Designing an antibody Fv against NAD kinase

The target was NAD kinase (nadK) from Syntrophomonas wolfei subsp. wolfei.

Target sequence: MKIILVNNRFKENTEKKAQEIAGQLSALNVEVIIDNGLDEPYAGTVDFIMVLGGDGTMLRAARRYGQRAIPVLGVNMGTVGFLSNIEINELAEYLPLILREEYSLEARMMLEVAVFQQQSLLTRVFCLNELLLRSNSPRMLSFALEISGQKLEPYRGDGLIVSTTTGSTAYSLSAGGPIADPQLDAFIVTPVASHIINKRPLVVSPEREISLHLLEEREAIIGIDGQIKMDFGAENRVLIKRAPHPLLMVNLKAKPFFTSIDRSLQRQ

Starting Fv, with VH and VL each numbered sequentially: VH: QVQLVESGGGVVQPGRSLRLSCTASGFTFSNYGVHWVRQAPGKGLEWVAAISYEGSNKYYAESVKGRFTISRDNSKNILFLQMDSLRLEDTAVYYCAKDHLWFGRSSYGMDVWGQGTLVTFSS VL: DIQMTQSPSSVSASVGDRVTITCRASQSISSWLAWYQQKPGKAPKLLIYAARSLQSGVPSRFSGSGSGSDFTLTISSLQPEDFATYYCQQANSYPLTFGGGTKVEHK

A model of the two together, with the target as the first chain:
């Protein structure tokens, strides 16, 4: 059995804990690849991915490995999040179940984001939470949103969020978007500080294609999962589709989504 | 360089058929909707037909509906207009034009145009 | 079909003049209007899309305004190369339709 162990080397004690867990797994004849974010993603065949940390570490793992159909387990290191299943102090209890593959999987939709410069593909990335288009100056953006070739009235404001249902509790929520059940496949399109009074959040079929571009020369930014940032201008366009493969999240411990929302909202 | 070149115009008899072609280069043809627009001598512009980027949606002006067929071959970067049951009022220069909107089934306007091909009649 | 009424049908102007051309749609087309310039024997050239967005390579003396059903193309200071015919076109819904054109010619 070969496992990727994903951690964030810049978080205090996560590197030490990752080495400790790797040692425990090696003692059980499990081959361990450590991904701390510094090297290229491991390209070889693996059976399982274990993420040590919070939602941010899970987002990086999803971008790196989410299209490879590998089970991914979120292990919380003390910070409350939406994407972990078990706590670090429970890992020893669940490890036999992991090794025997006695767990269920929950599919989480991902976005495929293709960014173009004029007509040439500049980059393609996958993300779990959202794409953000926002102004990078005091001036508002004027931009077009298209859903499967259907043009909406032009947007004016600070920007737009296109999120998954998993991302509905992230930046989309702060911008006024709905909380969505992450078991649903959908796009959630949430304006950011819109000056157009009738621009409301939209919930859109995952079969749609979403495209964005600026209608005026402005300095803008595309953000991916709050972790990747790209300059965006009038010569750029972005195309967003449902990714070919969902993230396969491991479920070892029941964690009812709707009960978790109430607790998380109280803490905000 | 982005370019569209029409061909297939000429002199025909009323009631006959003609097929126009438009060859695209310098851009990813399959990303864009494309149009035919005509202009009779000394007259204004008249939109004729459009086809979506993947070819699944086709639209026609009422004046040509049932007589003209738009199609595209994305593997060869060619747009076609099959014109059947031609009438004297179809006399025009025919332009092909690329829509500004990529991956679109609607239109923002036509940002690249060909030089046009003339269709006229003999009796 | 959405009718596009363009006025005036022609305008006589001198270099340096401010020229204003109007276009009215028979029903609301939101902001989905394009403006084109055409010179004799040439294909049309896109100037403005989405009512006011300037196409790449078009001089800043051209501007568009309006929404709903009433739209304006303005040339702030006419240049010799601007003598041409101008067309508006609604891009809101198929079938697409053009205005009748406005010829801008030497005084």

All structures here were predicted, and every change in binding was computed from them rather than measured.

1. The first design put phenylalanine in place of VL Trp32, in CDR-L1, and was predicted to bind just as poorly as the starting Fv. The mutation kept an aromatic ring but removed the indole NH. Neither antibody could be placed reliably on the target, so there were no contacts to compare, and tryptophan stayed.

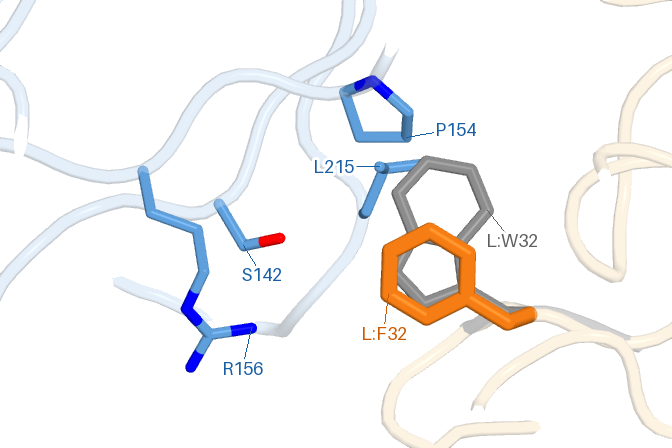
Phenylalanine (orange) in place of VL Trp32 (gray), with the old binder laid onto the new pose, beside target Ser142, Pro154, Arg156 and Leu215 (blue). Each close-up shows one of several predicted models, with close polar atoms joined by dashes; the description keeps to bonds found in a majority of the models.

2. Tyrosine in place of VH Thr28, with glycine in place of VL Ser28, left predicted binding equally poor. One mutation added bulk to CDR-H1 and the other allowed CDR-L1 more backbone freedom, but the binding position remained uncertain. Neither was kept.

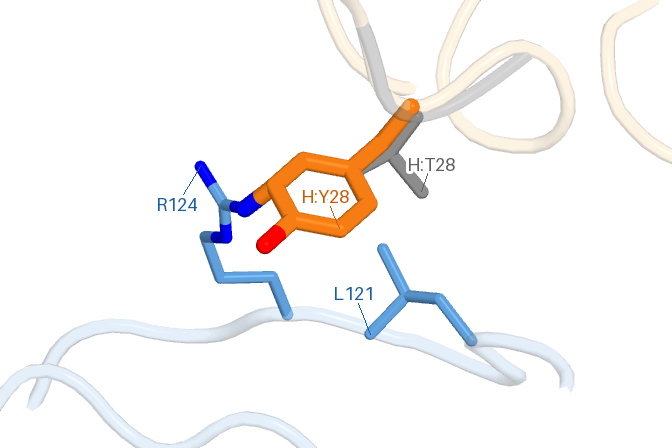
Tyrosine in place of VH Thr28, with the old binder laid onto the new pose, beside target Leu121 and Arg124.

3. With phenylalanine in place of VH Leu101 and glycine again in place of VL Ser28, the Fv was predicted to bind more tightly. A ring in CDR-H3 offers a broader packing surface than leucine, although the complex was still too uncertain to show whether that mattered. Glycine had brought no gain in design 2, which hinted at phenylalanine without isolating it. Both mutations entered the best design so far.

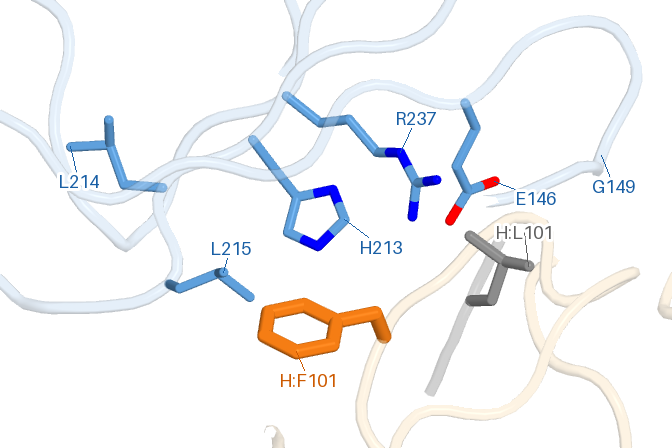
Phenylalanine in place of VH Leu101, with target Glu146, His213, Leu215 and Arg237.

4. Next came serine in place of VH Gly104 and tryptophan in place of VH Tyr108, and this design was predicted to bind more weakly than the best design so far. Serine restricts the CDR-H3 backbone more than glycine, while tryptophan is larger than tyrosine and lacks its hydroxyl. No dependable contacts were available to explain the loss, and both were dropped.

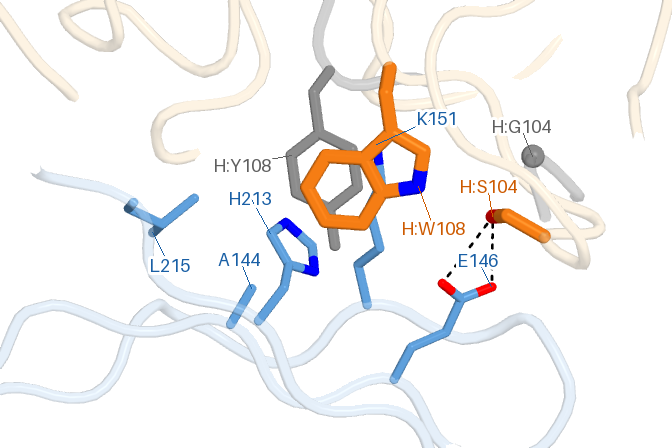
Tryptophan in place of VH Tyr108 and serine in place of VH Gly104, with target Ala144, Glu146, Lys151 and His213.

5. Leucine in place of VH Phe101 and lysine in place of VH Arg105 gave an Fv predicted to bind more weakly. CDR-H3 lost its new ring and kept its positive charge on a group with fewer hydrogen-bond donors. With the interface unresolved, either could have been responsible, and design 3 stood.

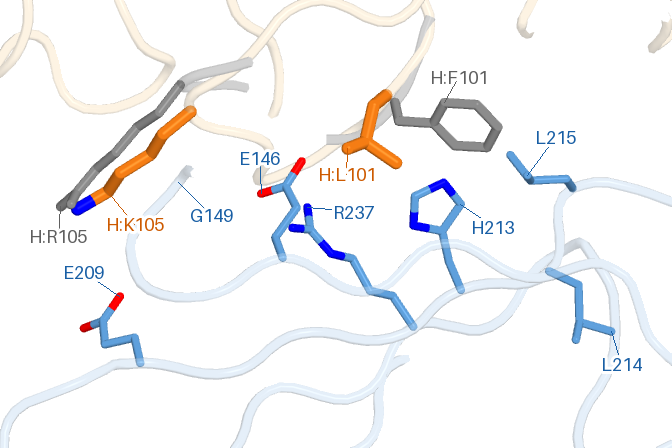
Leucine in place of VH Phe101 and lysine in place of VH Arg105, with target Glu146, Glu209, His213 and Arg237.

6. The sixth design combined histidine in place of VH Tyr32 with leucine in place of VH Phe101, and it too was predicted to bind more weakly. Histidine put a smaller, polar ring in CDR-H1, but the model gave no trustworthy view of its neighbours. The pair was discarded.

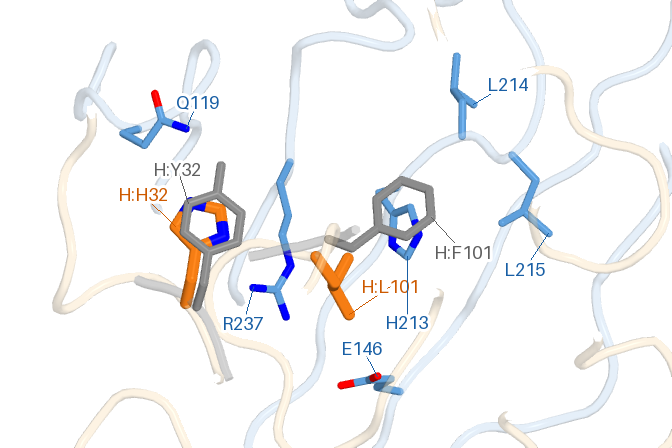
Leucine in place of VH Phe101 and histidine in place of VH Tyr32, with target Gln119, His213, Leu215 and Arg237.

7. Given phenylalanine in place of VH Tyr32 and leucine in place of VH Phe101, the antibody was again predicted to bind more weakly, and design 3 remained the best design so far. The contacts were still undefined. Three weaker designs now shared the return to leucine, suggesting that it suited VH position 101 less well than phenylalanine, though each carried a second mutation.

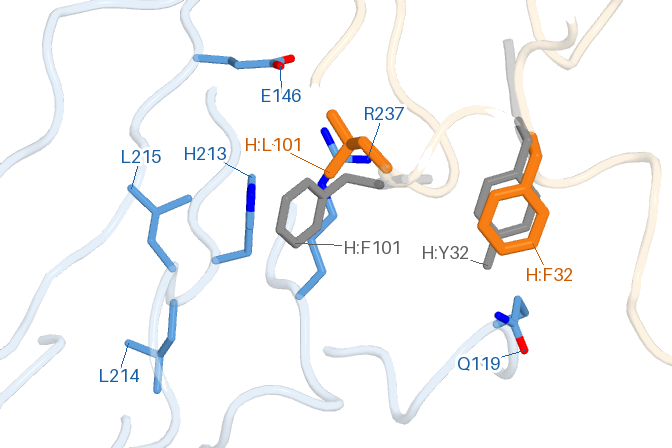
Leucine in place of VH Phe101 and phenylalanine in place of VH Tyr32, with target Gln119, His213, Leu215 and Arg237.

8. Leucine in place of VL Ser30 and tyrosine in place of VL Ser53 produced a design predicted to bind far more tightly. For the first time, the Fv took up a credible position on the target. In CDR-L1, VL Leu30 rested against target Glu153. In CDR-L2, VL Tyr53 hydrogen-bonded to target Ser142 and lay against Ser142, Leu215 and Glu216. Tyrosine plausibly suited this mixed patch because its ring could cover nonpolar surface beyond the reach of serine while its hydroxyl served a polar partner. The two contributions could not be separated, and both mutations were carried forward.

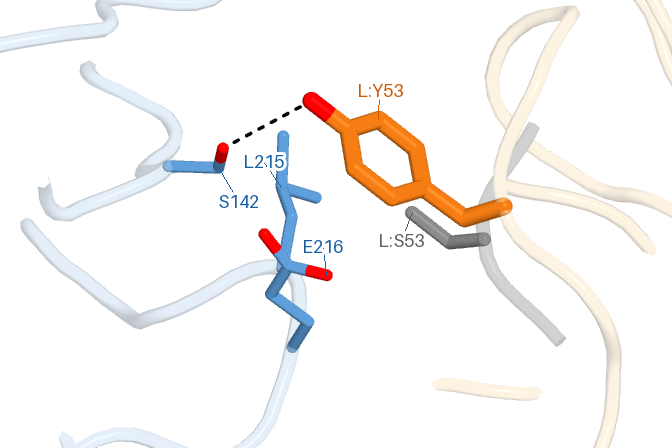
Tyrosine in place of VL Ser53, with target Ser142, Leu215 and Glu216.

9. The ninth design had tyrosine in place of VH Trp102 and serine in place of VL Leu30, and was predicted to bind more weakly than design 8. In CDR-H3, tryptophan had spread across target Phe116, Gln118, Gln119, Asn236 and Arg237. Tyrosine kept the main-chain hydrogen bond to Arg237 and added bonds to the target backbone at Gln118, Glu235 and Arg237, but packed against only Gln118 and Arg237. VL Ser30 hydrogen-bonded to target Glu153, while its neighbour VL Ser31 lost both side-chain and backbone bonds to that residue. These losses may have outweighed the new bonds and some added VL packing elsewhere. Neither mutation was retained.

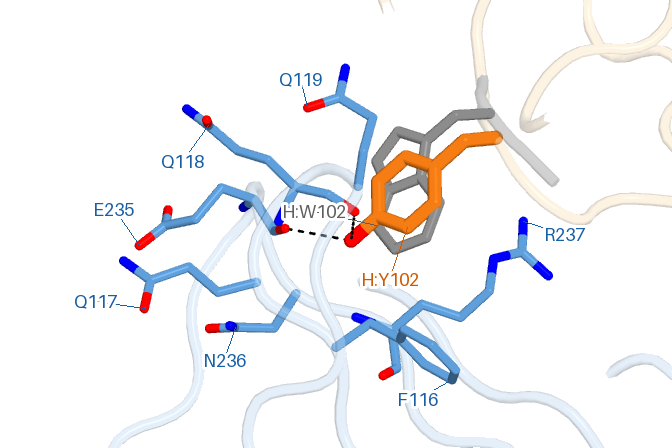
Tyrosine in place of VH Trp102, with target Phe116, Gln118, Gln119, Glu235 and Arg237.

10. With phenylalanine in place of VH Tyr32, tyrosine in place of VH Trp102 and serine in place of VL Leu30, the Fv was predicted to bind more weakly than the best design so far. Beyond the mutations of design 9, this removed the hydroxyl of VH Tyr32, a residue that had hydrogen-bonded to target Gln119. The antibody could no longer be positioned with confidence, so its new contacts were unknown. Design 8 stayed.

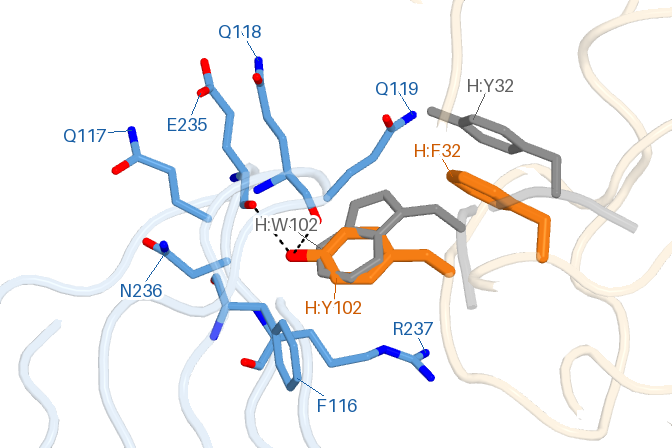
Tyrosine in place of VH Trp102 and phenylalanine in place of VH Tyr32, with target Phe116, Gln118, Gln119 and Arg237.

11. The next design put isoleucine in place of VH Phe101, tyrosine in place of VH Trp102, serine in place of VH Gly104 and threonine in place of VL Tyr53. It was predicted to bind about as tightly as design 8. VH Ile101 kept contact with target His213 but gave up Leu215. VH Tyr102 lay against target Phe116, Gln119 and Arg237 and bonded to the backbone of Glu235 and Arg237. Where glycine had only brushed target Arg237, VH Ser104 hydrogen-bonded to target Glu146. New bonds also joined VH Phe103 to target Arg237 and VL Trp32 to target Leu152. However, VL Thr53 merely grazed target Leu215, abandoning Ser142 and Glu216, and VL Tyr49 lost its bond to the Leu215 backbone. Gains around CDR-H3 may have cancelled losses around CDR-L2, and the set was not adopted.

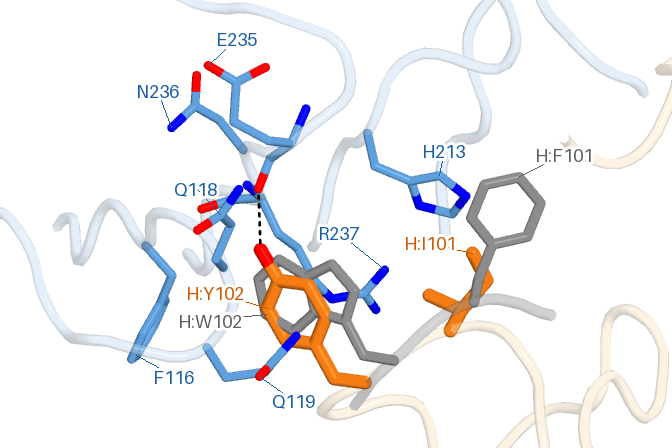
Tyrosine in place of VH Trp102 and isoleucine in place of VH Phe101, with target Phe116, Gln119, His213, Glu235 and Arg237.

12. Phenylalanine in place of VH Tyr32, isoleucine in place of VH Phe101, tyrosine in place of VH Trp102 and serine in place of VH Gly104 together gave an Fv predicted to bind far more tightly than design 8. VH Phe32 packed against target Gln119 instead of hydrogen-bonding to it, while VH Asn31 stopped packing there. VH Ile101 touched target His213 and Arg237. VH Tyr102 covered most of the surface tryptophan had, and added a bond to the backbone of target Glu235. VH Ser104 again bonded to target Glu146, and the new bonds from VH Phe103 and VL Trp32 reappeared. This time VL Tyr53 was intact, a likely reason for the advantage over design 11, although VH Phe32 also distinguished the two. All four mutations were kept, even though three had appeared in weaker combinations.

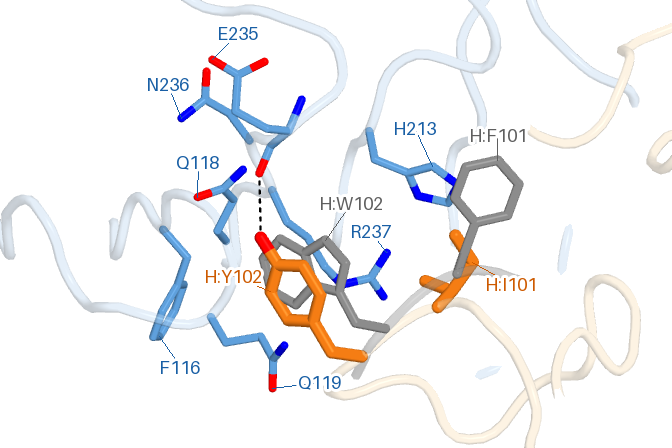
Tyrosine in place of VH Trp102 and isoleucine in place of VH Phe101, with target Phe116, Gln118, Gln119, His213, Glu235 and Arg237.

13. Glutamate in place of VH Ile101, with valine in place of VL Tyr53, left predicted binding about level with design 12. VH Glu101 still lay against target His213 and now formed a salt bridge with Arg237. VL Val53 scarcely reached target Leu215 and lost the other contacts of tyrosine. The bonds from VL Tyr49 to target Leu215 and from VH Phe103 to target Arg237 also disappeared, as did the packing of VH Tyr102 against target Phe116. The salt bridge, perhaps with new packing of VL Arg52 against target Arg156, may have compensated. Design 12 remained the best design so far.

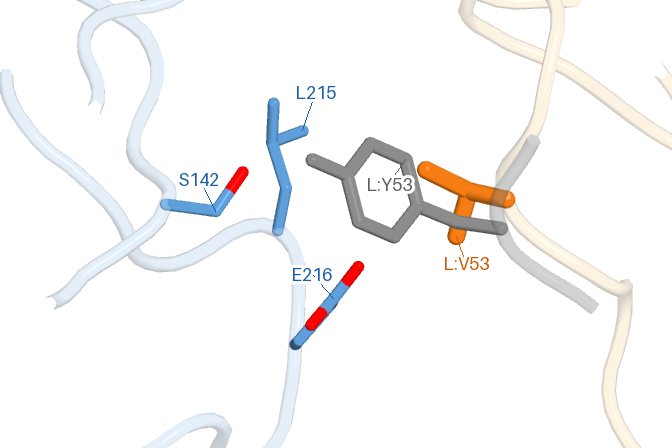
Valine in place of VL Tyr53, with target Ser142, Leu215 and Glu216.

14. A design with lysine in place of VL Tyr49, tryptophan in place of VL Tyr53 and tyrosine in place of VL Asn92 was predicted to bind more weakly. In the framework, VL Lys49 lost the bond to the backbone of target Leu215 and found no lasting partner. VL Trp53 covered the same patch as tyrosine without hydrogen-bonding to target Ser142. In CDR-L3, VL Tyr92 only skimmed target Lys151, as asparagine had. Elsewhere, VH Tyr108 stopped packing against target Ala144 and Glu146, and VH Phe103 lost its bond to target Arg237. A few new contacts, including a backbone bond from VH Arg105 to target Glu146, apparently did not make up for this, and the mutations were dropped.

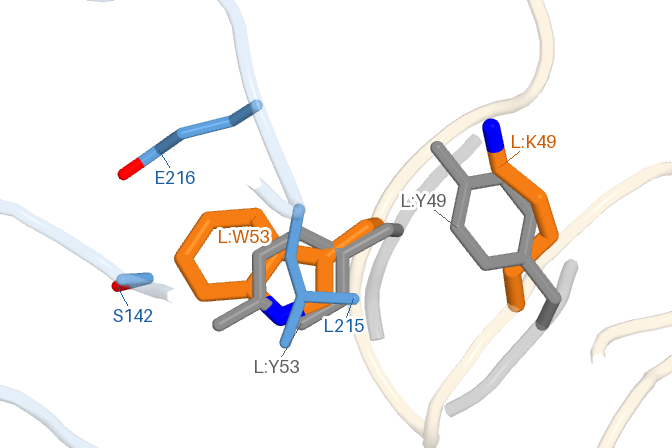
Tryptophan in place of VL Tyr53 and lysine in place of VL Tyr49, with target Ser142, Leu215 and Glu216.

Design 12 was the best overall, predicted to bind far more tightly than the starting Fv, with moderate confidence in its interface. It carried Phe32, Ile101, Tyr102 and Ser104 in VH, and Gly28, Leu30 and Tyr53 in VL.

Final sequence: VH: QVQLVESGGGVVQPGRSLRLSCTASGFTFSNFGVHWVRQAPGKGLEWVAAISYEGSNKYYAESVKGRFTISRDNSKNILFLQMDSLRLEDTAVYYCAKDHIYFSRSSYGMDVWGQGTLVTFSS VL: DIQMTQSPSSVSASVGDRVTITCRASQGILSWLAWYQQKPGKAPKLLIYAARYLQSGVPSRFSGSGSGSDFTLTISSLQPEDFATYYCQQANSYPLTFGGGTKVEHK

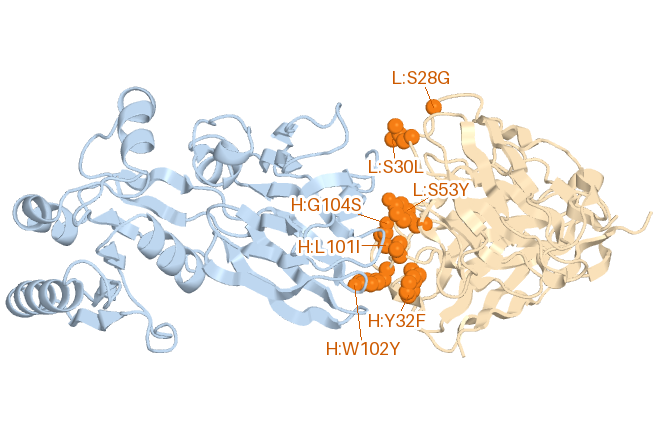
The whole final complex, with the target pale blue, the binder pale orange and the side chains that differ from the start as orange spheres.

Against this target, the predictions favored a CDR-H3 that combined packing with hydrogen bonds. That meant an aromatic ring at VH 102 against target Phe116, Gln119 and Arg237, VH Phe103 against target Phe116 and Leu239, and hydroxyls at VH 104 and 108 for target Glu146. VH 101, beside target His213 and Arg237, accommodated phenylalanine, isoleucine or glutamate in the combinations tried. VH Arg105 paired with target Glu209, while VH Ser106 and Ser107 bonded to target Lys151.

In VL, the predictions favored tyrosine at 53 for target Ser142, Leu215 and Glu216, and tyrosine at 49 for the Leu215 backbone. VL Leu30, Ser31 and Trp32 supplied packing and hydrogen bonds along the target loop from Lys151 to Pro154.

The predictions disfavored designs that restored leucine at VH 101 or serine at VL 30, or replaced VH Tyr108 or VL Tyr49, and those with threonine or valine at VL 53 only broke even. Each of these mutations came with others, so the preferences were clearest for combinations, above all the one that added CDR-H3 hydrogen bonds while preserving the VL contacts.